# Tuning a minibinder against gamma-glutamylcyclotransferase

Target, a bacterial gamma-glutamylcyclotransferase: MQARSRVIMRVLYFAYGSNMSSERLRSRISFMQIISRALLKDWKVVFNKRSNDGSGKANLVESPGAVTWGVLYEIDVQDLDTLDKIEAGYEHTTVRIWTPDGNVVEAVTYISENLTDDPRAYKWYKELILSGARENNLPQDYIAYLEELPVKPNSDSETAG

Starting binder: MKRKRSLVMTAEMSPDNTARGRVTFDDGSADAPLSIRRRRDGSEFTLTPLDARLDDAKSARALSSSRNRVRIELIFD

In silico complex, binder last:
Amino acid sequence: MQARSRVIMRVLYFAYGSNMSSERLRSRISFMQIISRALLKDWKVVFNKRSNDGSGKANLVESPGAVTWGVLYEIDVQDLDTLDKIEAGYEHTTVRIWTPDGNVVEAVTYISENLTDDPRAYKWYKELILSGARENNLPQDYIAYLEELPVKPNSDSETAG
Amino acid sequence: MKRKRSLVMTAEMSPDNTARGRVTFDDGSADAPLSIRRRRDGSEFTLTPLDARLDDAKSARALSSSRNRVRIELIFD
């Protein structure tokens, strides 16, 4: 049978920063579906990515024995171009992540070499991350780790970044 | 000049219209898995790579489809 069927290409995306908020991600791309929470081994999240707003943003640093929890999404492959633009200053890369069913899959994520000397986020940005972490029921000890990450005093709290 | 290339895979569909497909590369590397979902009426397939080597496949087309078998061409940029 000649192919009359439409084929949709998707891609797996691992979010560990503010895009763990599904409301935030849905506002930025055209299609997304939450798959599950997911575990990245041997990396830890820090706020060391330089931002033009003077703060540090979420980033990953390789750290044997550490873990990063995040959210695995399925997105339209065409939205990967949109994410690349939104995540200017990061490079998309591939990571192996563990899902709750015990499987390992490869997913796109964003890591940056554009680091700040002051690795502290604004409080509003950290609160977005915490909101996404709670939305997705990330482990309580991981949420406690996120709560302890340093923030800088915010003179510009209404600005989104 | 770079030319688009394609790879063809065959997958056995489950009665629930899902499959785990595998793409074989000609360089001796391990096969790359992907998840396949088919609409009940056969009009649409959704392909989700589980291996990053397939993320460069920006488009695909179904070459043939029967109740329990599908052939799909993945087109790489």

Every structure and binding outcome here is a computed prediction, and nothing has been measured.

## 1. L47R and P49D

On the binder's fourth strand, L47 touches target V7 and M9 and pairs its backbone with I8 and R10. Binder P49 also touches M9. Do L47R and P49D cost us anything in binding?

Prediction: Yes, a great deal. No reliable binding pose emerges, probably because charged side chains suit this nonpolar patch poorly. The starting design remains the incumbent, our best so far.

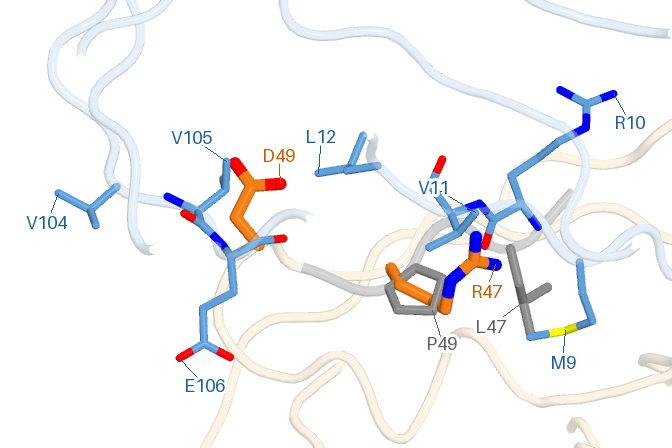
L47R and P49D laid onto the earlier pose, with old side chains gray, new ones orange and target residues, including M9, R10 and V11, blue. Dashes in these pictures mark polar contacts in a single prediction; the text follows the consensus of the predictions, so the two can differ.

## 2. L47N and A62L

Binder L47 lies against target V7 and M9, while A62, on the binder's fifth strand, grazes target A3, S5 and V7. What is the verdict on L47N with A62L?

Prediction: Strongly detrimental. The variant has no dependable pose. Losing leucine's hydrophobic contacts is a plausible cause, though A62L may contribute.

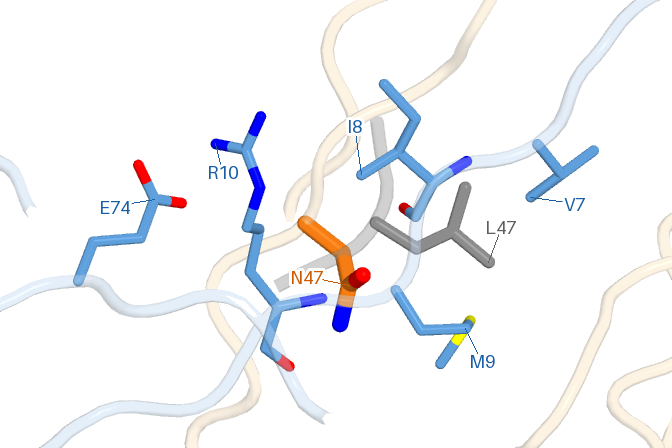
L47N laid onto the earlier pose, near target V7, I8, M9 and R10.

## 3. A52P

Binder loop residue A52 touches target T94 and E106, and its backbone hydrogen-bonds to E106. What consequence does A52P have?

Prediction: Binding becomes much weaker. No convincing complex forms. Proline lacks a backbone NH and restricts loop shape, and either could disrupt the E106 bond.

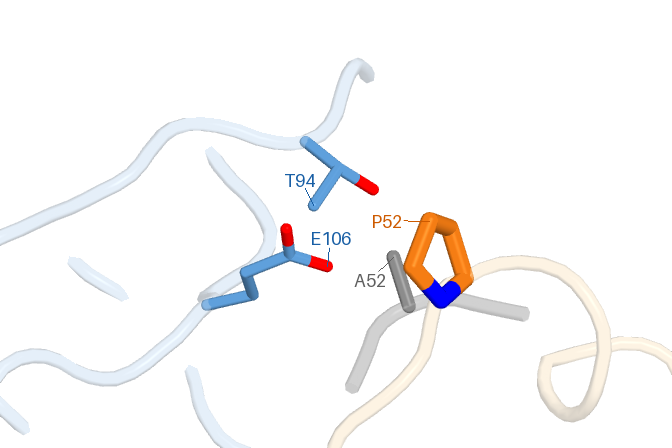
A52P beside target T94 and E106.

## 4. L50N and S59V

Binder loop residue L50 pairs its backbone with target E106, and fifth-strand S59 brushes target M9. Does the L50N, S59V variant retain less affinity than the incumbent?

Prediction: Yes, far less. The binder cannot be placed reliably, and the old contacts do not reveal which mutation is responsible.

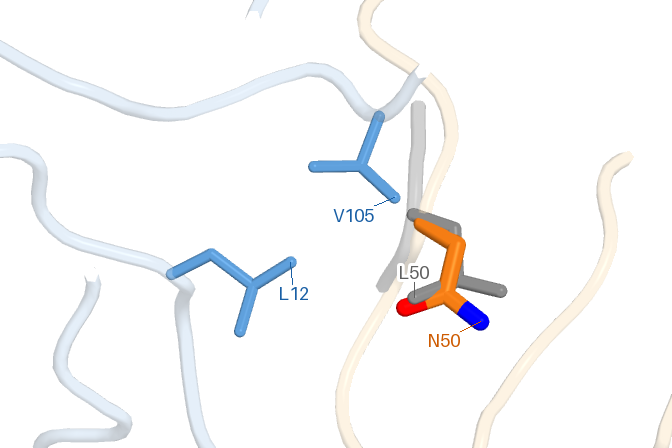
L50N near target L12 and V105.

## 5. F45Y and P49F

On the binder's fourth strand, F45 touches target S5 and V7 and pairs with the backbone of R6 and I8. Binder P49 meets target M9. Gain, loss or no change from F45Y with P49F?

Prediction: Gain, making this variant the incumbent. Y45 keeps the old contacts except V7. F49 keeps M9 and adds a backbone hydrogen bond with target R10. Binder D55 now reaches target V11, binder R61 nears target R4, and L47 leaves M9. Replacing proline supplies a backbone NH that may extend the strand pairing, although neither mutation is tested alone.

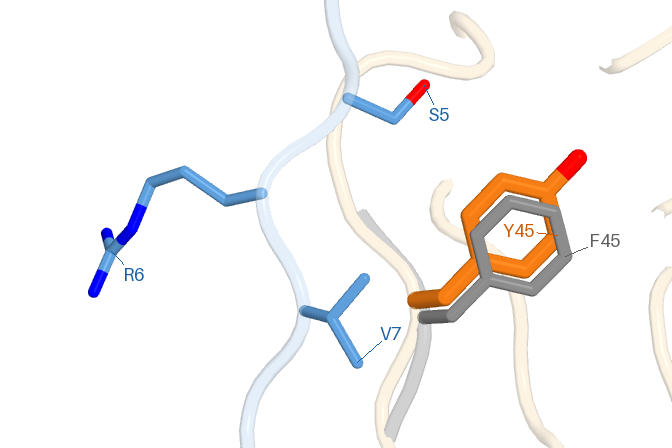
F45Y beside target S5, R6 and V7.

## 6. D55F

Binder loop residue D55 rests against target V11. Does D55F cost us anything in binding?

Prediction: No, it gains binding. F55 contacts target V11, A107 and V108, a nonpolar group that likely suits an aromatic ring better than a carboxylate. The incumbent now carries F45Y, P49F and D55F.

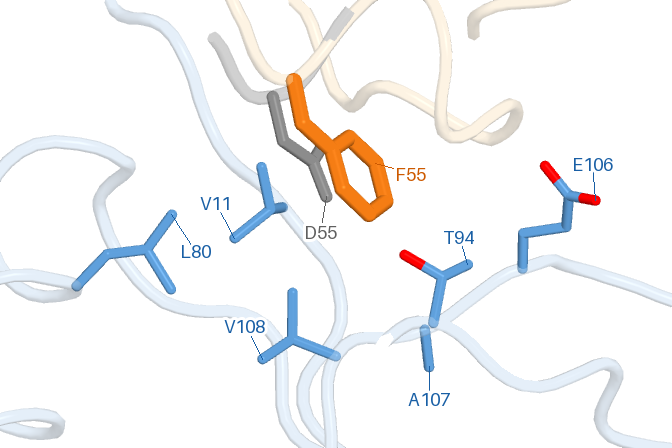
D55F with target residues including V11, A107 and V108.

## 7. F49M and A52E

In the incumbent, F49 touches target M9 and V11, while A52 touches target T94 and bonds to E106. What is the verdict on F49M with A52E?

Prediction: Detrimental. M49 preserves its position's contacts. E52 adds a hydrogen bond to T94 but puts negative charge near E106, and binder L50 loses its bond to that residue. Repulsion may be responsible, though F49M could also matter.

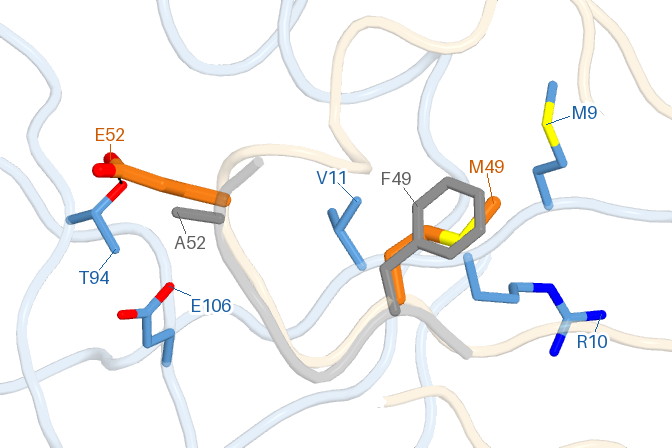
F49M and A52E near target M9, V11, T94 and E106.

## 8. T48N

Binder T48, on the fourth strand, nestles against target R10, L12 and E74 and hydrogen-bonds to E74. What does T48N do to binding?

Prediction: Binding becomes weaker. N48 only skims these residues, and binder F49, L50 and F55 also lose contacts. Threonine's branched, strand-favoring shape probably fits here better.

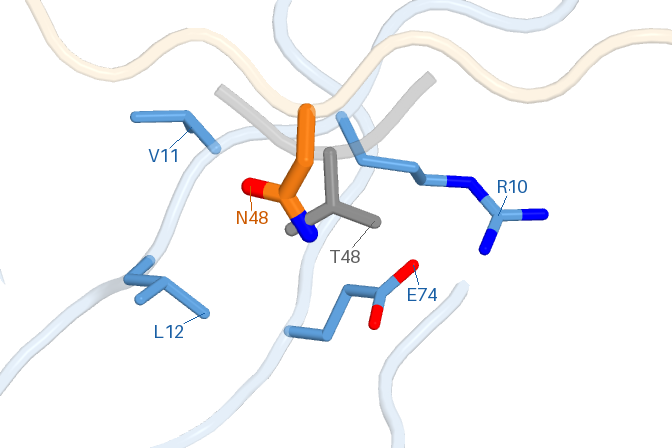
T48N beside target R10, V11, L12 and E74.

## 9. F55V

Binder F55 covers target V11, A107 and V108. Does the F55V variant retain less affinity than the incumbent?

Prediction: Yes, it retains less. V55 touches target V11 and L80 but misses A107 and V108, and the loop's hydrogen bonds to target E106 disappear. Valine is hydrophobic but seems too small to span the patch.

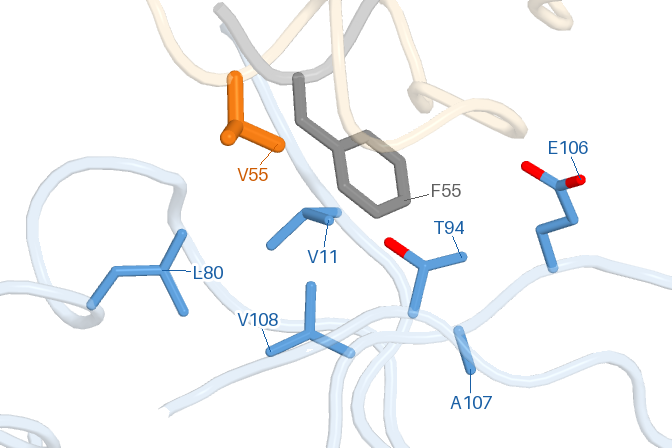
F55V near target V11, L80, A107 and V108.

## 10. T46D

Binder T46, on the fourth strand, leans on target R10. Gain, loss or no change from T46D?

Prediction: Essentially no change, so the incumbent stays. D46 forms a salt bridge with R10, but binder R37 loses its bridge to target E74, and binder E44 no longer rests against target R6. These effects may cancel.

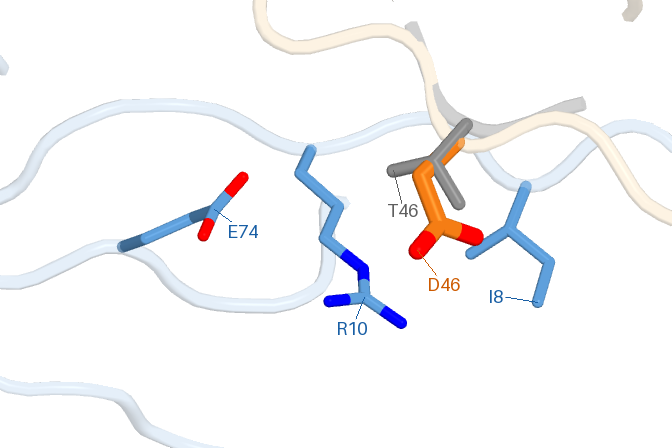
T46D beside target I8, R10 and E74.

## 11. Y45F and F49N

The side chain of binder Y45 touches target S5, and that of F49 touches target M9 and V11. Do Y45F and F49N cost us binding?

Prediction: Yes, the loss is large. F45 regains target V7, but N49 merely grazes target R10 and L12, without the backbone bond. Removing the ring from M9 and V11 is the likelier cause, though it is not isolated.

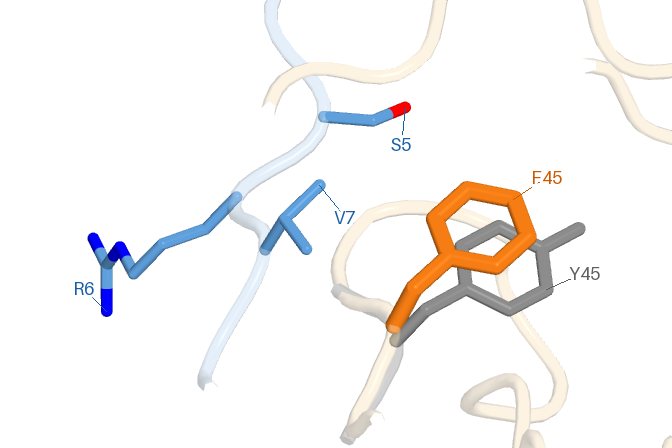
Y45F beside target S5, R6 and V7.

## 12. A52L and A60L

Binder A52 contacts target T94 and E106, and fifth-strand A60 sits against target V7 and M9. What is the verdict on A52L with A60L?

Prediction: Strongly detrimental. The binder shifts: L52 keeps the E106 bond but leaves T94, and L60 meets target V77 instead. New salt bridges form, but binder F49 and F55 both lose target V11. The added bulk may not fit the original pose.

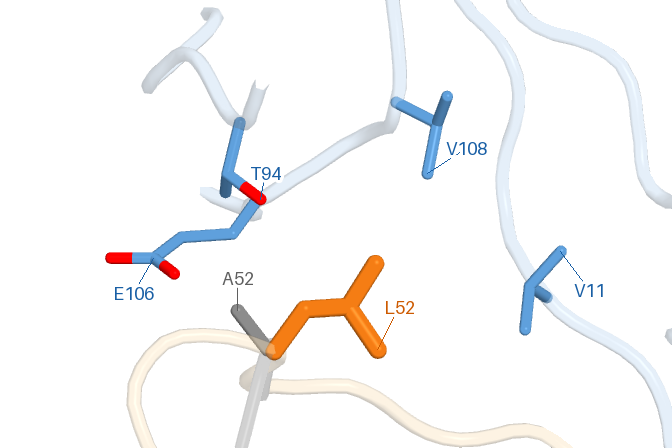
A52L near target V11, T94, E106 and V108.

## 13. L47R and A52L

Binder L47 touches target V7 and pairs with I8 and R10, while binder A52 meets target T94 and E106. What follows from L47R with A52L?

Prediction: Binding becomes much weaker. No trustworthy pose appears, as in the other variants with a polar residue at 47. This suggests a hydrophobic requirement, although each carries a second mutation.

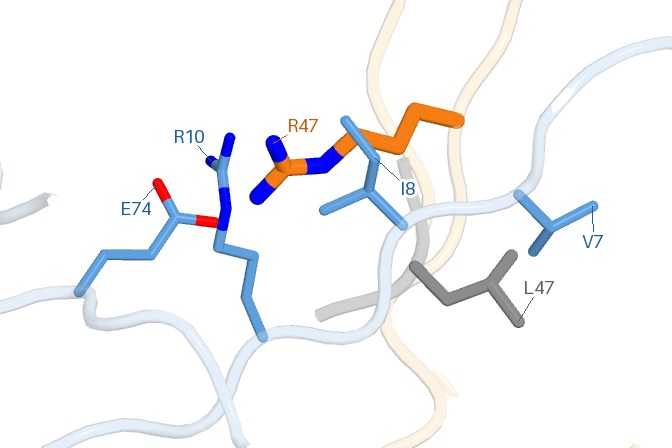
L47R laid onto the earlier pose, near target V7, I8, R10 and E74.

## 14. R61Q

Binder R61, on the fifth strand, lies near target R4, another positive charge. Does the R61Q variant retain less affinity than the incumbent?

Prediction: Yes, far less. Q61 makes no lasting target contact. Binder D51 and A52 gain contacts around target E106 and A107, while binder R37 loses target E74 and F49 loses target V11. Removing a repulsion would ordinarily help, and the contacts do not explain so large a drop.

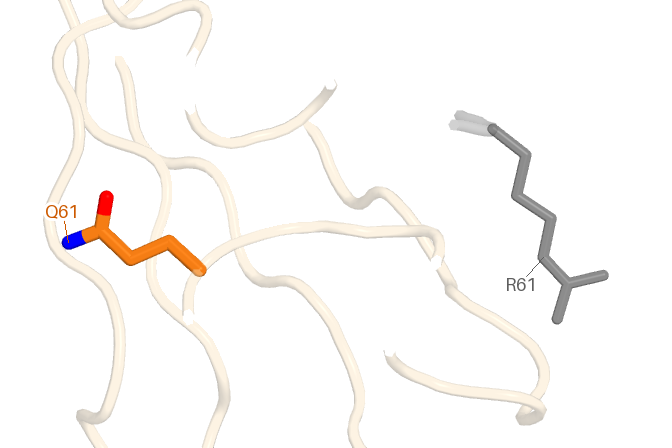
R61Q with the old binder laid onto the new pose and no target residue close enough to draw.

## 15. Y45W and A62I

Binder Y45 touches target S5, and binder A62 only just reaches target S5 and V7. Gain, loss or no change from Y45W with A62I?

Prediction: No appreciable change, and neither mutation is kept. W45 retains its backbone pairing but leaves S5, while I62 settles against V7, perhaps compensating.

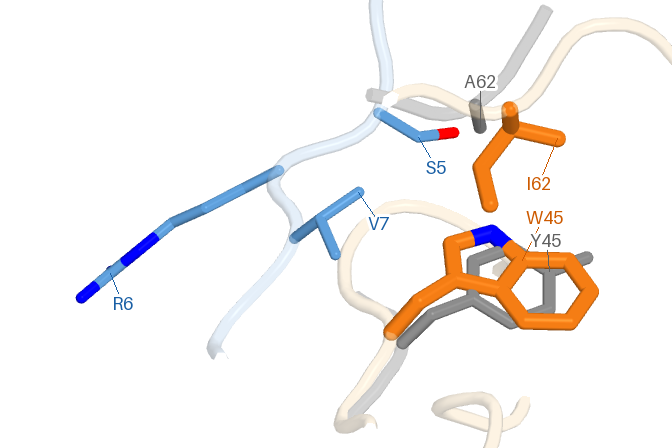
Y45W and A62I beside target S5, R6 and V7.

## 16. Y45F and F55R

Binder Y45 meets target S5, and binder F55 spans target V11, A107 and V108. Do Y45F and F55R cost us anything?

Prediction: Yes, much binding is lost. F45 adds target V7, but R55 trades the nonpolar contacts for a hydrogen bond to target T94. Uncovering that patch probably hurts, although Y45F may share the blame.

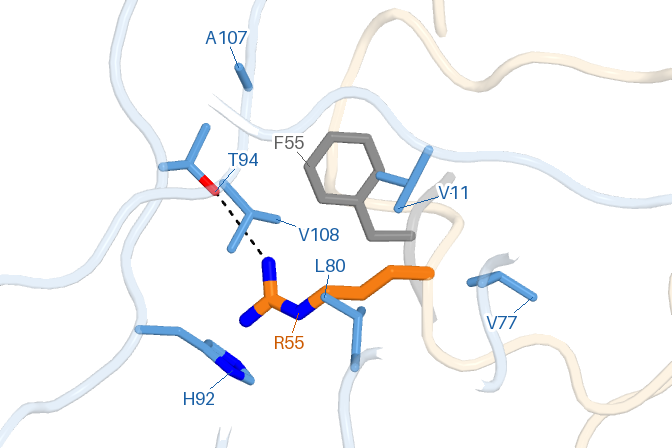
F55R near target V11, T94, A107 and V108.

## 17. T46L and A52E

Binder T46 touches target R10, and binder A52 contacts target T94 and E106. What is the verdict on T46L with A52E?

Prediction: Detrimental. L46 adds target I8, but E52 only brushes target H92 and T94, and binder T48 loses its close fit against target R10 and E74. Glutamate again seems ill suited near E106, though its effect is not separated from that of T46L.

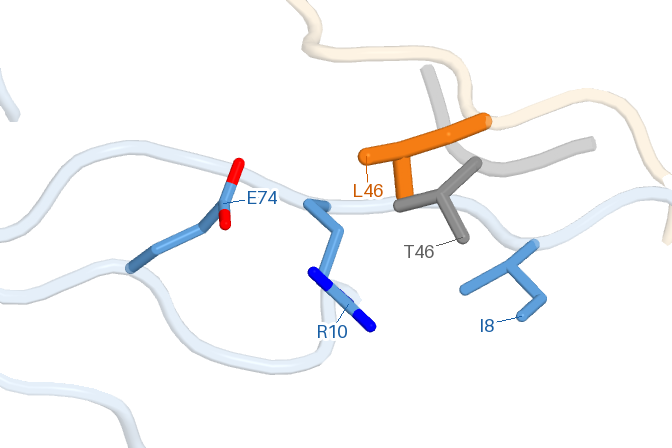
T46L beside target I8, R10 and E74.

## What this target wants

The best design is variant 6, which carries F45Y, P49F and D55F and is predicted to bind far better than the start.

Final binder: MKRKRSLVMTAEMSPDNTARGRVTFDDGSADAPLSIRRRRDGSEYTLTFLDARLFDAKSARALSSSRNRVRIELIFD

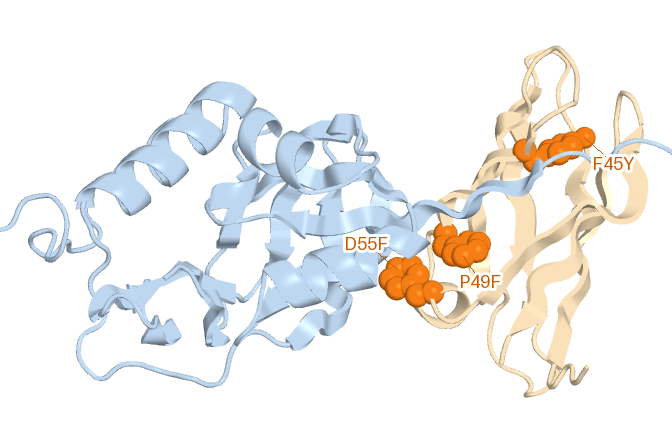
The final complex, with the target pale blue, the binder pale orange and the F45Y, P49F and D55F side chains as orange spheres.

The predictions favor a binder whose residues 43 to 49 pair backbone to backbone with target R6, I8 and R10. Along that stretch, they favor leucine at 47 against target V7, threonine at 48 bonding to target E74, and phenylalanine at 49 over target M9 and V11. Binder position 45 appears to accept tyrosine or, alongside A62I, tryptophan, and 46 accepts threonine or aspartate.

Further along the binder, they favor backbone hydrogen bonds from 50 and 52 to target E106, a large nonpolar ring at 55 over target V11, A107 and V108, small residues at 52 and 60, and, for unclear reasons, arginine at 61.

Single mutations argue against asparagine at binder position 48, proline at 52, valine at 55 and glutamine at 61. Paired mutations argue, less directly, against polar or charged residues at 47 and 49, glutamate at 52, arginine at 55, and extra bulk at 52 and 60.